A minibinder against carbon monoxide dehydrogenase subunit G

The target was carbon monoxide dehydrogenase subunit G from Nitrososphaerota, or possibly one domain of it. Its binding site combined arginine-bearing strands, a loop with accessible backbone, and a hydrophobic patch extending onto neighboring helices.

Target sequence: MEGSMEVAASPSETLRRLRDPAWLGKCLPNLASLELLGEREFKATFYLDIGELTKVAGYLSRIRADMRFRYEDEGGGGVRVLGTGRVVGAKIGLTIDVKVAQSEKGTQINWSADADLGVIQRLLGEATIRRVAHRQIELLTAKLKDALDSGIN

The starting binder, 70 residues long: MSEREEYRRRKLERLREIEDEIHAIFEESGAVFDAELSPEDAKKYRKLFEEFRRVFNELETVEAYPELLQ

This is the structural model for those sequences.
Amino acid sequence: MEGSMEVAASPSETLRRLRDPAWLGKCLPNLASLELLGEREFKATFYLDIGELTKVAGYLSRIRADMRFRYEDEGGGGVRVLGTGRVVGAKIGLTIDVKVAQSEKGTQINWSADADLGVIQRLLGEATIRRVAHRQIELLTAKLKDALDSGIN
Amino acid sequence: MSEREEYRRRKLERLREIEDEIHAIFEESGAVFDAELSPEDAKKYRKLFEEFRRVFNELETVEAYPELLQ
């Protein structure tokens, strides 16, 4: 999956925030807990919102994710984050690449994400996974844009 | 609450219960991943995972595809 967004903060401020595990971890949608494990590593427990799976249900549609995220060193205008964790007890992996560039109104952010879902792929199915992923990305993107447009820490 | 809404609530509640039981297995054992579980705990986990799968599919089948076009 991949996408883009534009934020008002400068490229250097945007990178500083994205490289800060405490700041970035707090932007996770439906965050239940956050634990810093070092300068470039954090653990997070958060909920995947699957309430959109059945539009008429809308009740309680959350799945718990227990993830550990680690930054890889990248030069220049980029960030790479590696995630490993559990969903329904099954192992998952994530690779997230982010690039920033100057734009007319601030910073252009381009991102890509690759996932190794193992048995979760069969459990939820491809359509459900795409929908959940789009929802999580939408929520995360909205939080990032709000924070980076306002200039508030 | 309608019978359909109560059916959904029961299934969603069961999914949450299963997640909690799976979480407890990993917390009590100290395992990070299922490959680290004892044979007894791994058997328990697999049984719970299969029930999660069945309940999730029951919920999706009953509620989803024809009615998504409304």
């Amino acid at each position: 999956m991949e996408g883009s967004m534009e934020v008002a903060a400068s490229p250097s401020e945007t990178l500083r925030r994205l490289r800060d595990p405490a700041w970035l971890g707090k932007c996770l949608p439906n965050l239940a807990s956050l634990e810093l494990l070092g300068e470039r590593e954090f653990k997070a427990t958060f909920y995947l919102d699957i309430g959109e799976l059945t539009k008429v249900a809308g009740y309680l549609s959350r799945i718990r994710a227990d993830m550990r995220f680690r930054y890889e060193d990248e030069g220049g205008g980029g960030v790479r984050v590696l995630g490993t964790g559990r969903v329904v007890g099954a192992k998952i992996g994530l690779t997230i690449d982010v690039k920033v560039a100057q734009s007319e109104k601030g910073t252009q952010i381009n991102w890509s994400a690759d996932a190794d879902l193992g048995v979760i792929q069969r459990l939820l199915g491809e359509a459900t996974i795409r929908r959940v992923a789009h929802r999580q990305i939408e929520l995360l993107t909205a939080k990032l844009k709000d924070a980076l447009d306002s200039g508030i820490n | 609450m309608s019978e359909r809404e109560e059916y959904r609530r029961r299934k969603l509640e069961r999914l949450r219960e299963i997640e909690d039981e799976i979480h407890a297995i990993f917390e009590e054992s100290g395992a990070v991943f299922d490959a680290e579980l004892s044979p007894e705990d791994a058997k328990k986990y697999r049984k719970l995972f299969e029930e999660f799968r069945r309940v999730f599919n029951e919920l999706e089948t009953v509620e989803a595809y024809p009615e998504l076009l409304q």

From the binder's first helix, Glu19, Ile22, His23 and Phe26 met the target around Ile63, Arg64, Arg86 and Val88. The binder's connecting loop laid Val32 and Phe33 beside target Arg86. Its second helix presented Tyr45 to the target's Val88–Ala90 backbone, and Phe49, Phe52 and Phe56 to the patch around target Leu123.

Nothing was assayed, and all structures and effects on binding were model predictions. Each variant was made from, and compared with, the incumbent, the best design up to that point.

1. I'd call E5K with F56I a loser for predicted binding, by a wide margin. Binder position 5 had no steady contact before or after. Phe56 had rested against target Leu124, whereas isoleucine only grazed Leu123. The shorter, β-branched side chain may have fitted the patch poorly, although the charge reversal at position 5 could also have mattered.

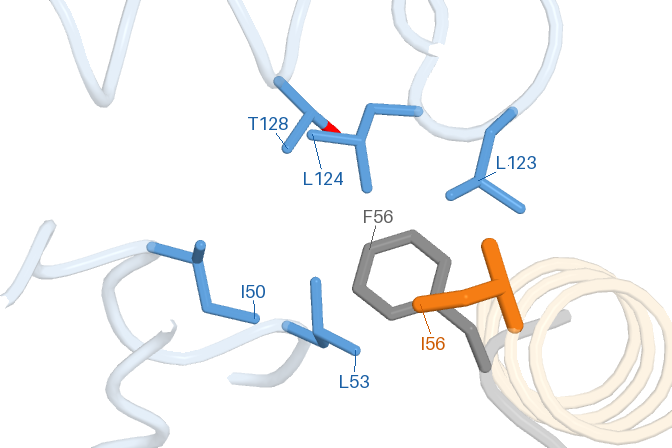
F56I near target Leu123, Leu124 and Thr128, with the old side chain gray, the new one orange and target residues blue. Here and below, any dashes link polar atoms that lie close in one sampled model; some don't hold up in repeat predictions, and the text doesn't count them.

2. E19L with Y45N strongly disfavored predicted binding. Binder Glu19 had lain against target Ile63 and hydrogen-bonded to the Arg64 backbone, while Tyr45 had bonded to the backbone of target Val88, Gly89 and Ala90. The variant could not be placed reliably. Leucine's lack of a polar group and asparagine's short reach were both plausible causes.

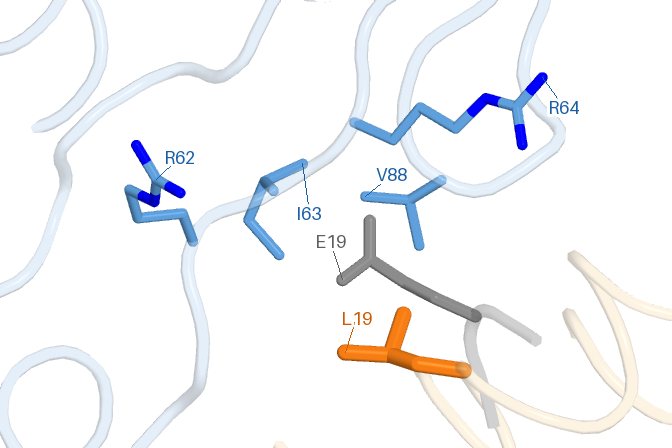
E19L beside target Arg62, Ile63, Arg64 and Val88.

3. Against the target, E5R with F26I made for a far worse binder in the model. Position 5 stayed out of contact. Binder Phe26 had covered target Arg86 and Gly89, but isoleucine kept only Arg86. The binder shifted, its Phe33 finding new partners and its Tyr45 losing the bond to target Gly89, so the flat ring may have helped to seat it.

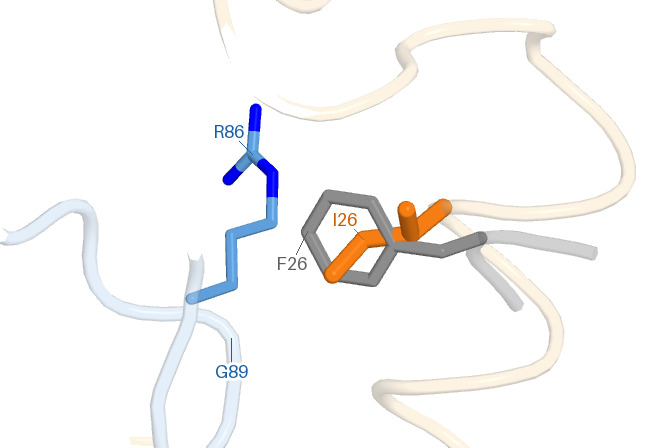
F26I beside target Arg86 and Gly89.

4. I'd call E19R with F33W a heavy loser for modelled binding. No trustworthy arrangement of the complex emerged. Binder Phe33 had fitted against target Gly85, Arg86 and Lys91, where tryptophan may have been too bulky. Arginine at position 19 would also have brought positive charge toward target Arg62 and Arg64.

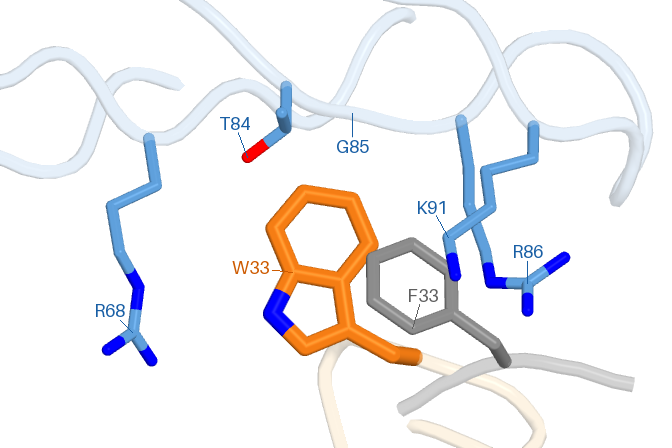
F33W near target Gly85, Arg86 and Lys91.

5. E19I with Y45R greatly disfavored computed binding, and the binder's placement became uncertain. Both original residues had hydrogen-bonded to target backbone. An isoleucine side chain cannot do so, and flexible, cationic arginine was probably a poor substitute for a rigid phenol near basic strands.

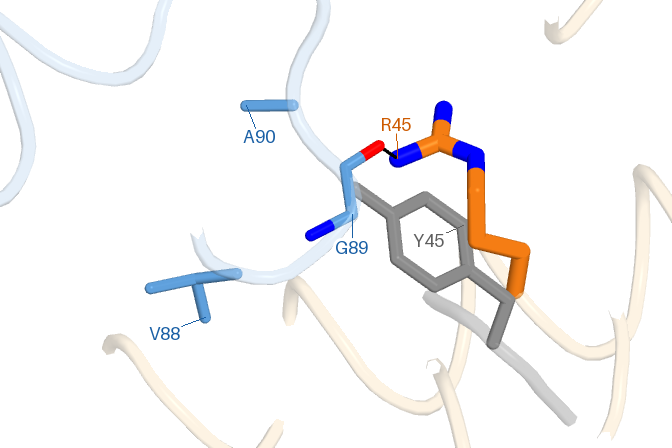
Y45R beside target Val88, Gly89 and Ala90.

6. R16H with F52V made for a much worse predicted binder, with no dependable binding geometry. Binder Arg16 had only brushed target Leu60, while Phe52 had nestled among Ile63, Val88 and Leu123. A cavity left by the small valine seemed the likelier cause, though the pair did not separate the effects.

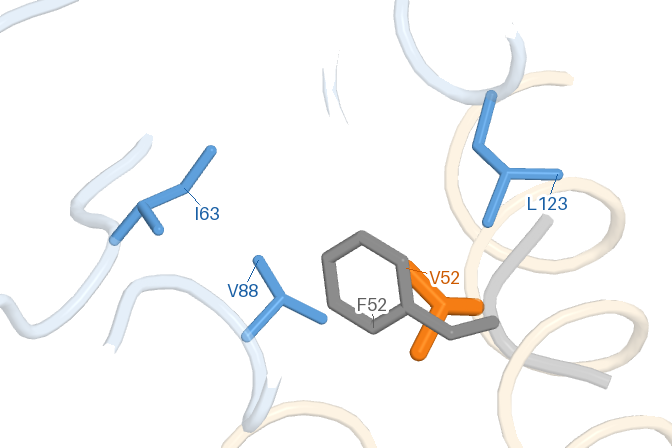
F52V among target Ile63, Val88 and Leu123.

7. I'd call R4G with F52L a severe loser for expected binding. The model could not position this variant with confidence. Binder Arg4 had made no lasting contact, but glycine could have loosened the first helix. Leucine at 52 remained hydrophobic, yet perhaps lacked the breadth to span target Ile63, Val88 and Leu123.

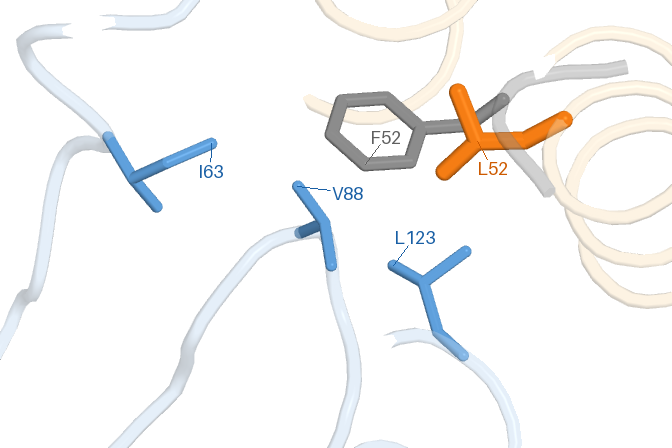
F52L among target Ile63, Val88 and Leu123.

8. R4K with F49A sharply disfavored predicted binding and left no credible complex. The first mutation conserved a charge away from the interface. The second removed a ring that had lain against target Val88, Val119 and Leu123, and the loss of that hydrophobic cover was the more probable explanation.

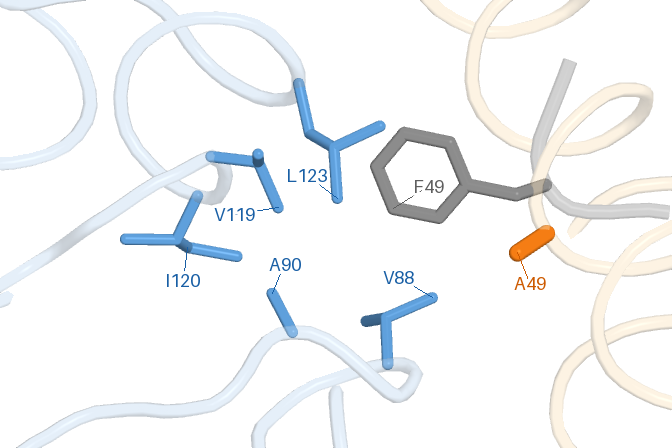
F49A near target Val88, Val119 and Leu123.

9. R8L with F26K made for a far worse binder by computation. Binder Leu8 touched target Val56, as arginine had. Lys26 kept the contacts with target Arg86 and Gly89 and even bonded to the Gly89 backbone, but it set a positive charge beside Arg86. Repulsion may have outweighed the new bond. Binder Phe33 also exchanged target Lys91 for Asp66 and Met67.

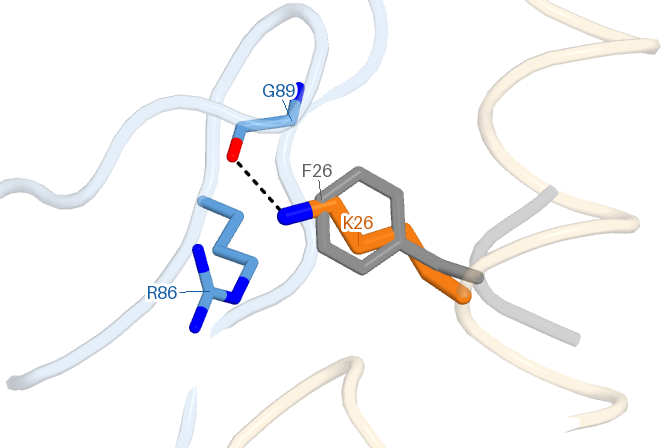
F26K beside target Arg86 and Gly89.

10. I'd call E5Y with E19V a loser for predicted binding, and by a long way. The binder had no reliable placement. Its Glu5 had lain outside the interface, whereas valine at 19 could not reproduce the side-chain bond to target Arg64. Leucine, arginine, isoleucine and valine there had all accompanied large losses, suggesting a need for the carboxylate. The starting design remained the incumbent.

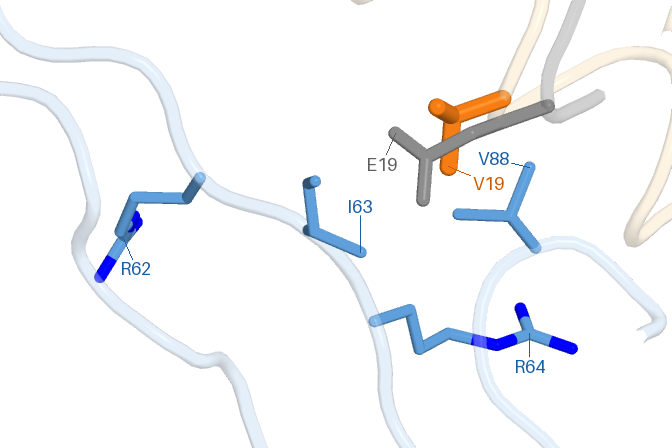
E19V beside target Arg62, Ile63 and Arg64.

11. R9V with E50A favored predicted binding, and this variant became the incumbent. In the first helix, Arg9 had skimmed target Tyr59, and valine instead lightly touched Val56, Ala57 and Leu60. Position 50, in the second helix, had no steady contact either way. Binder Leu12, Glu13 and Phe56 gained contacts with target Leu53, Leu60 and Thr128, respectively, while Phe52 lost target Ile63. A small nonpolar residue may have let the first helix settle against this hydrophobic stretch, and alanine may have steadied the second, but neither mutation was tested alone.

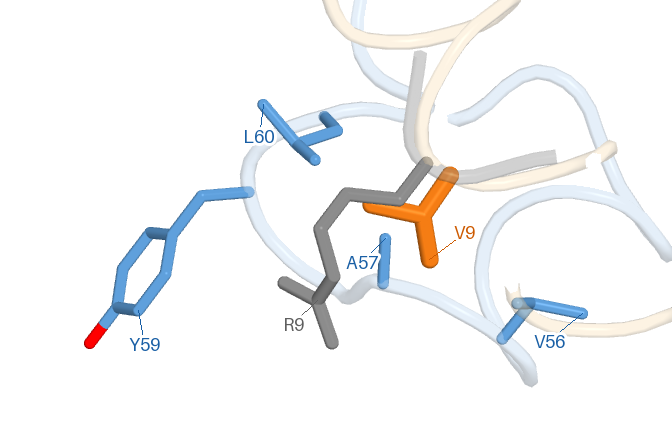
R9V near target Val56, Ala57, Tyr59 and Leu60.

12. F33S with F49M made for a much worse modelled binder. Serine in the binder's loop gave up the contacts with target Gly85, Arg86 and Lys91. Methionine at 49 retained target Leu123 but lost Val88 and Val119. Each mutation removed an aromatic face, and either could have accounted for the decline.

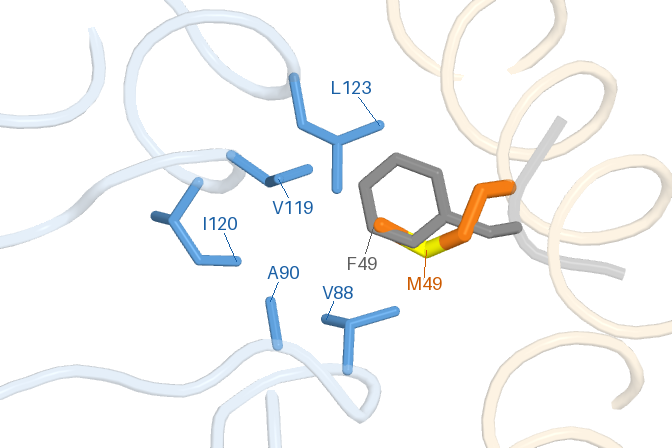
F49M near target Val88, Val119 and Leu123.

13. I'd call E19D with H23N a winner for predicted binding, and both mutations passed into the incumbent. Binder Asp19 kept the contact with target Ile63 and the bond to the Arg64 backbone, and Asn23 lay against Arg64 as histidine had. The gains appeared elsewhere: binder Glu27 formed a salt bridge with Arg64, and Phe52 recovered Ile63. The shorter polar side chains perhaps allowed a closer fit while preserving the carboxylate.

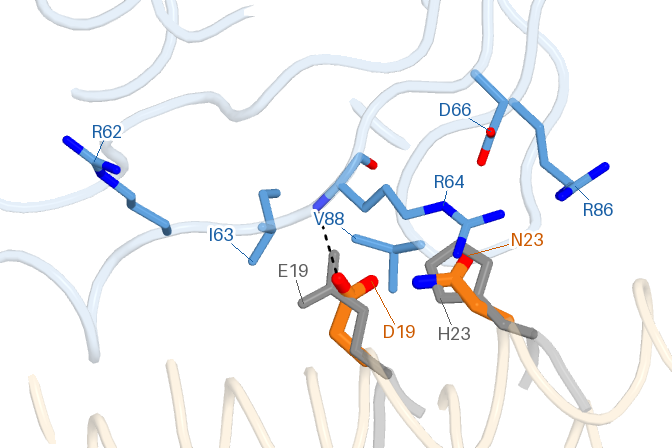
E19D and H23N near target Ile63, Arg64, Asp66 and Arg86.

14. R16H with V32E had a roughly neutral influence on computed binding, and the incumbent stood. Binder position 16 traded its contact with target Leu60 for a bond to the Arg62 backbone. Glu32 kept valine's main-chain bond to target Arg86 and added a salt bridge with Arg68, while binder Arg8 reached target Leu53. The cost of desolvating the new polar contacts may have cancelled their benefit. The tolerance of His16 also pointed toward F52V as the trouble in variant 6.

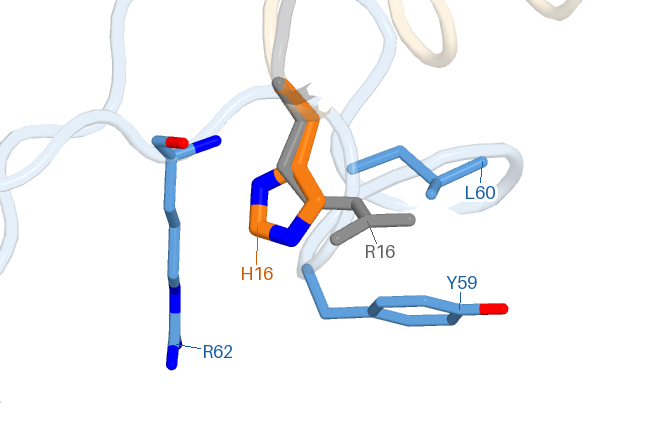
R16H beside target Tyr59, Leu60 and Arg62.

15. R16H with Y45F made for an essentially unchanged binder in the prediction and was not retained. Binder His16 touched target Leu60 and bonded to the Arg62 backbone. Phe45 stayed against target Gly89 but lost the hydroxyl's hydrogen bonds. The ring may therefore have mattered more than the hydroxyl, unless the histidine's new bond masked a loss.

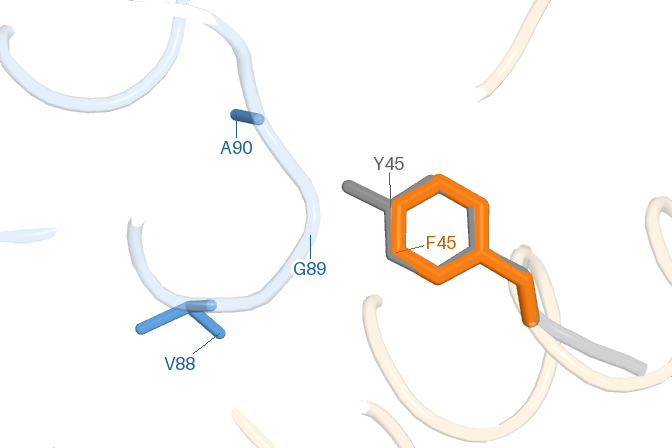
Y45F beside target Val88, Gly89 and Ala90.

16. I'd call V32E with F56Y about neutral for modelled binding, so the incumbent remained. Binder Glu32 again paired with target Arg68. Phe56 had rested on target Leu124 and Thr128, and tyrosine stayed on Leu124 while hydrogen-bonding to its backbone and to Thr128. These bonds may merely have replaced ones made with water.

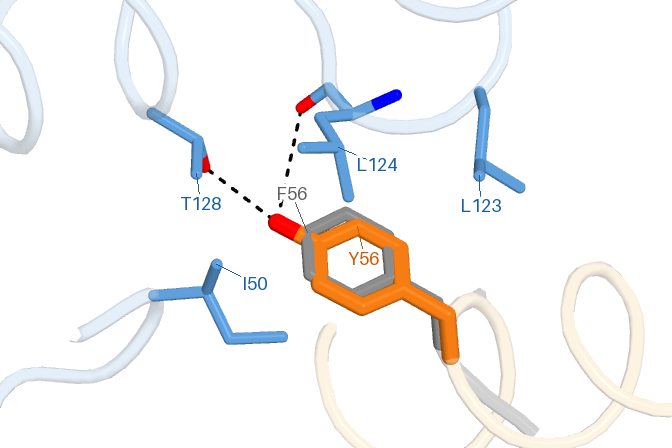
F56Y near target Leu123, Leu124 and Thr128.

17. E27D with F56L had little influence on predicted binding and was not carried forward. The shorter acid at binder position 27 preserved the salt bridge with target Arg64. Leu56 left target Leu124 and Thr128 for Leu123, making a fuller contact than isoleucine had in variant 1. An aromatic ring thus appeared dispensable here, at least in this incumbent.

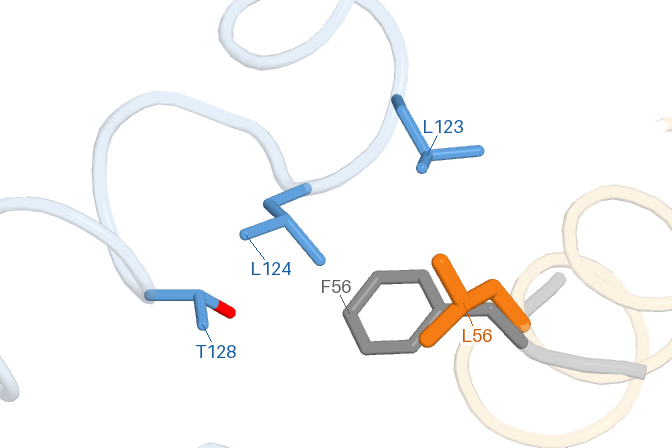
F56L near target Leu123, Leu124 and Thr128.

18. E27D with F33L made for a binder of about the same expected strength, leaving the incumbent in place. Binder Asp27 again paired with target Arg64. Leu33 held target Lys91 but not Gly85, and binder Phe49 lost target Val119. Leucine, unlike serine in variant 12, apparently offered enough nonpolar surface to keep the loop engaged.

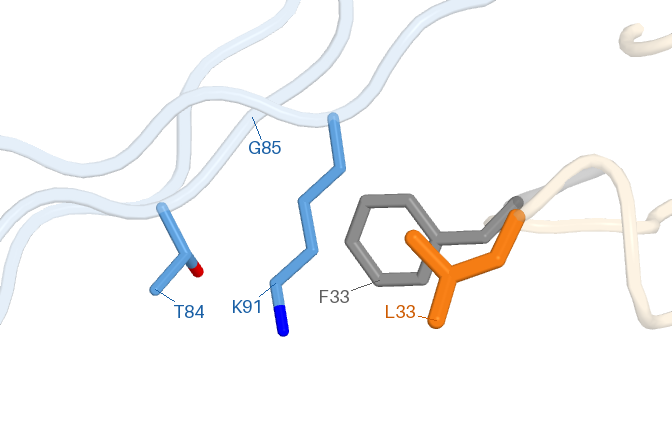
F33L beside target Thr84, Gly85 and Lys91.

The best design overall was variant 13, which carried R9V, E19D, H23N and E50A. It was predicted to bind far better than the starting design, and its interface was modelled with confidence.

Final sequence: MSEREEYRVRKLERLREIDDEINAIFEESGAVFDAELSPEDAKKYRKLFAEFRRVFNELETVEAYPELLQ

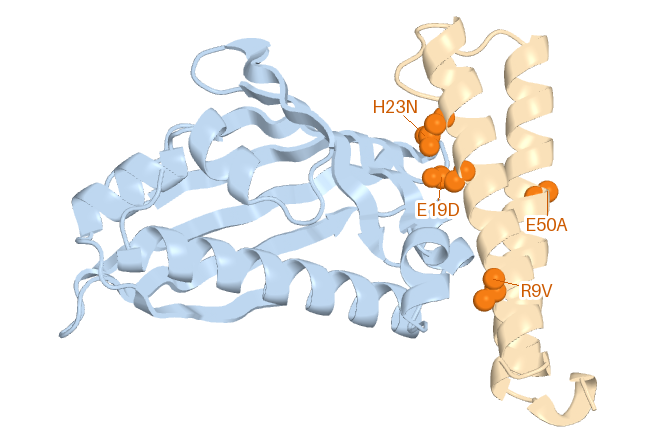
The final complex, with the target pale blue, the binder pale orange and the side chains changed by R9V, E19D, H23N and E50A as orange spheres.

The predictions favored a binder with an aromatic center: Phe49 and Phe52 over the patch formed by target Ile63, Val88, Val119 and Leu123, Phe26 across target Arg86 and Gly89, and tyrosine or phenylalanine at 45 against Gly89. Toward target Arg64 they favored an acid at binder position 19, best as aspartate together with Asn23, and either acid at 27. Valine at 9, facing the target's Val56–Leu60 stretch, was favored in combination with Ala50. The edges allowed more freedom, with phenylalanine or leucine at binder position 33, and phenylalanine, tyrosine or leucine at 56.

The changes to avoid, all inferred from paired mutations, were nonaromatic residues at binder positions 26, 45, 49 and 52, loss of the acid at 19, positive charge close to the target's arginines, serine or tryptophan at 33, and isoleucine at 56. Extra hydrogen bonds and salt bridges at peripheral positions 16, 32 and 56 brought no clear predicted gain.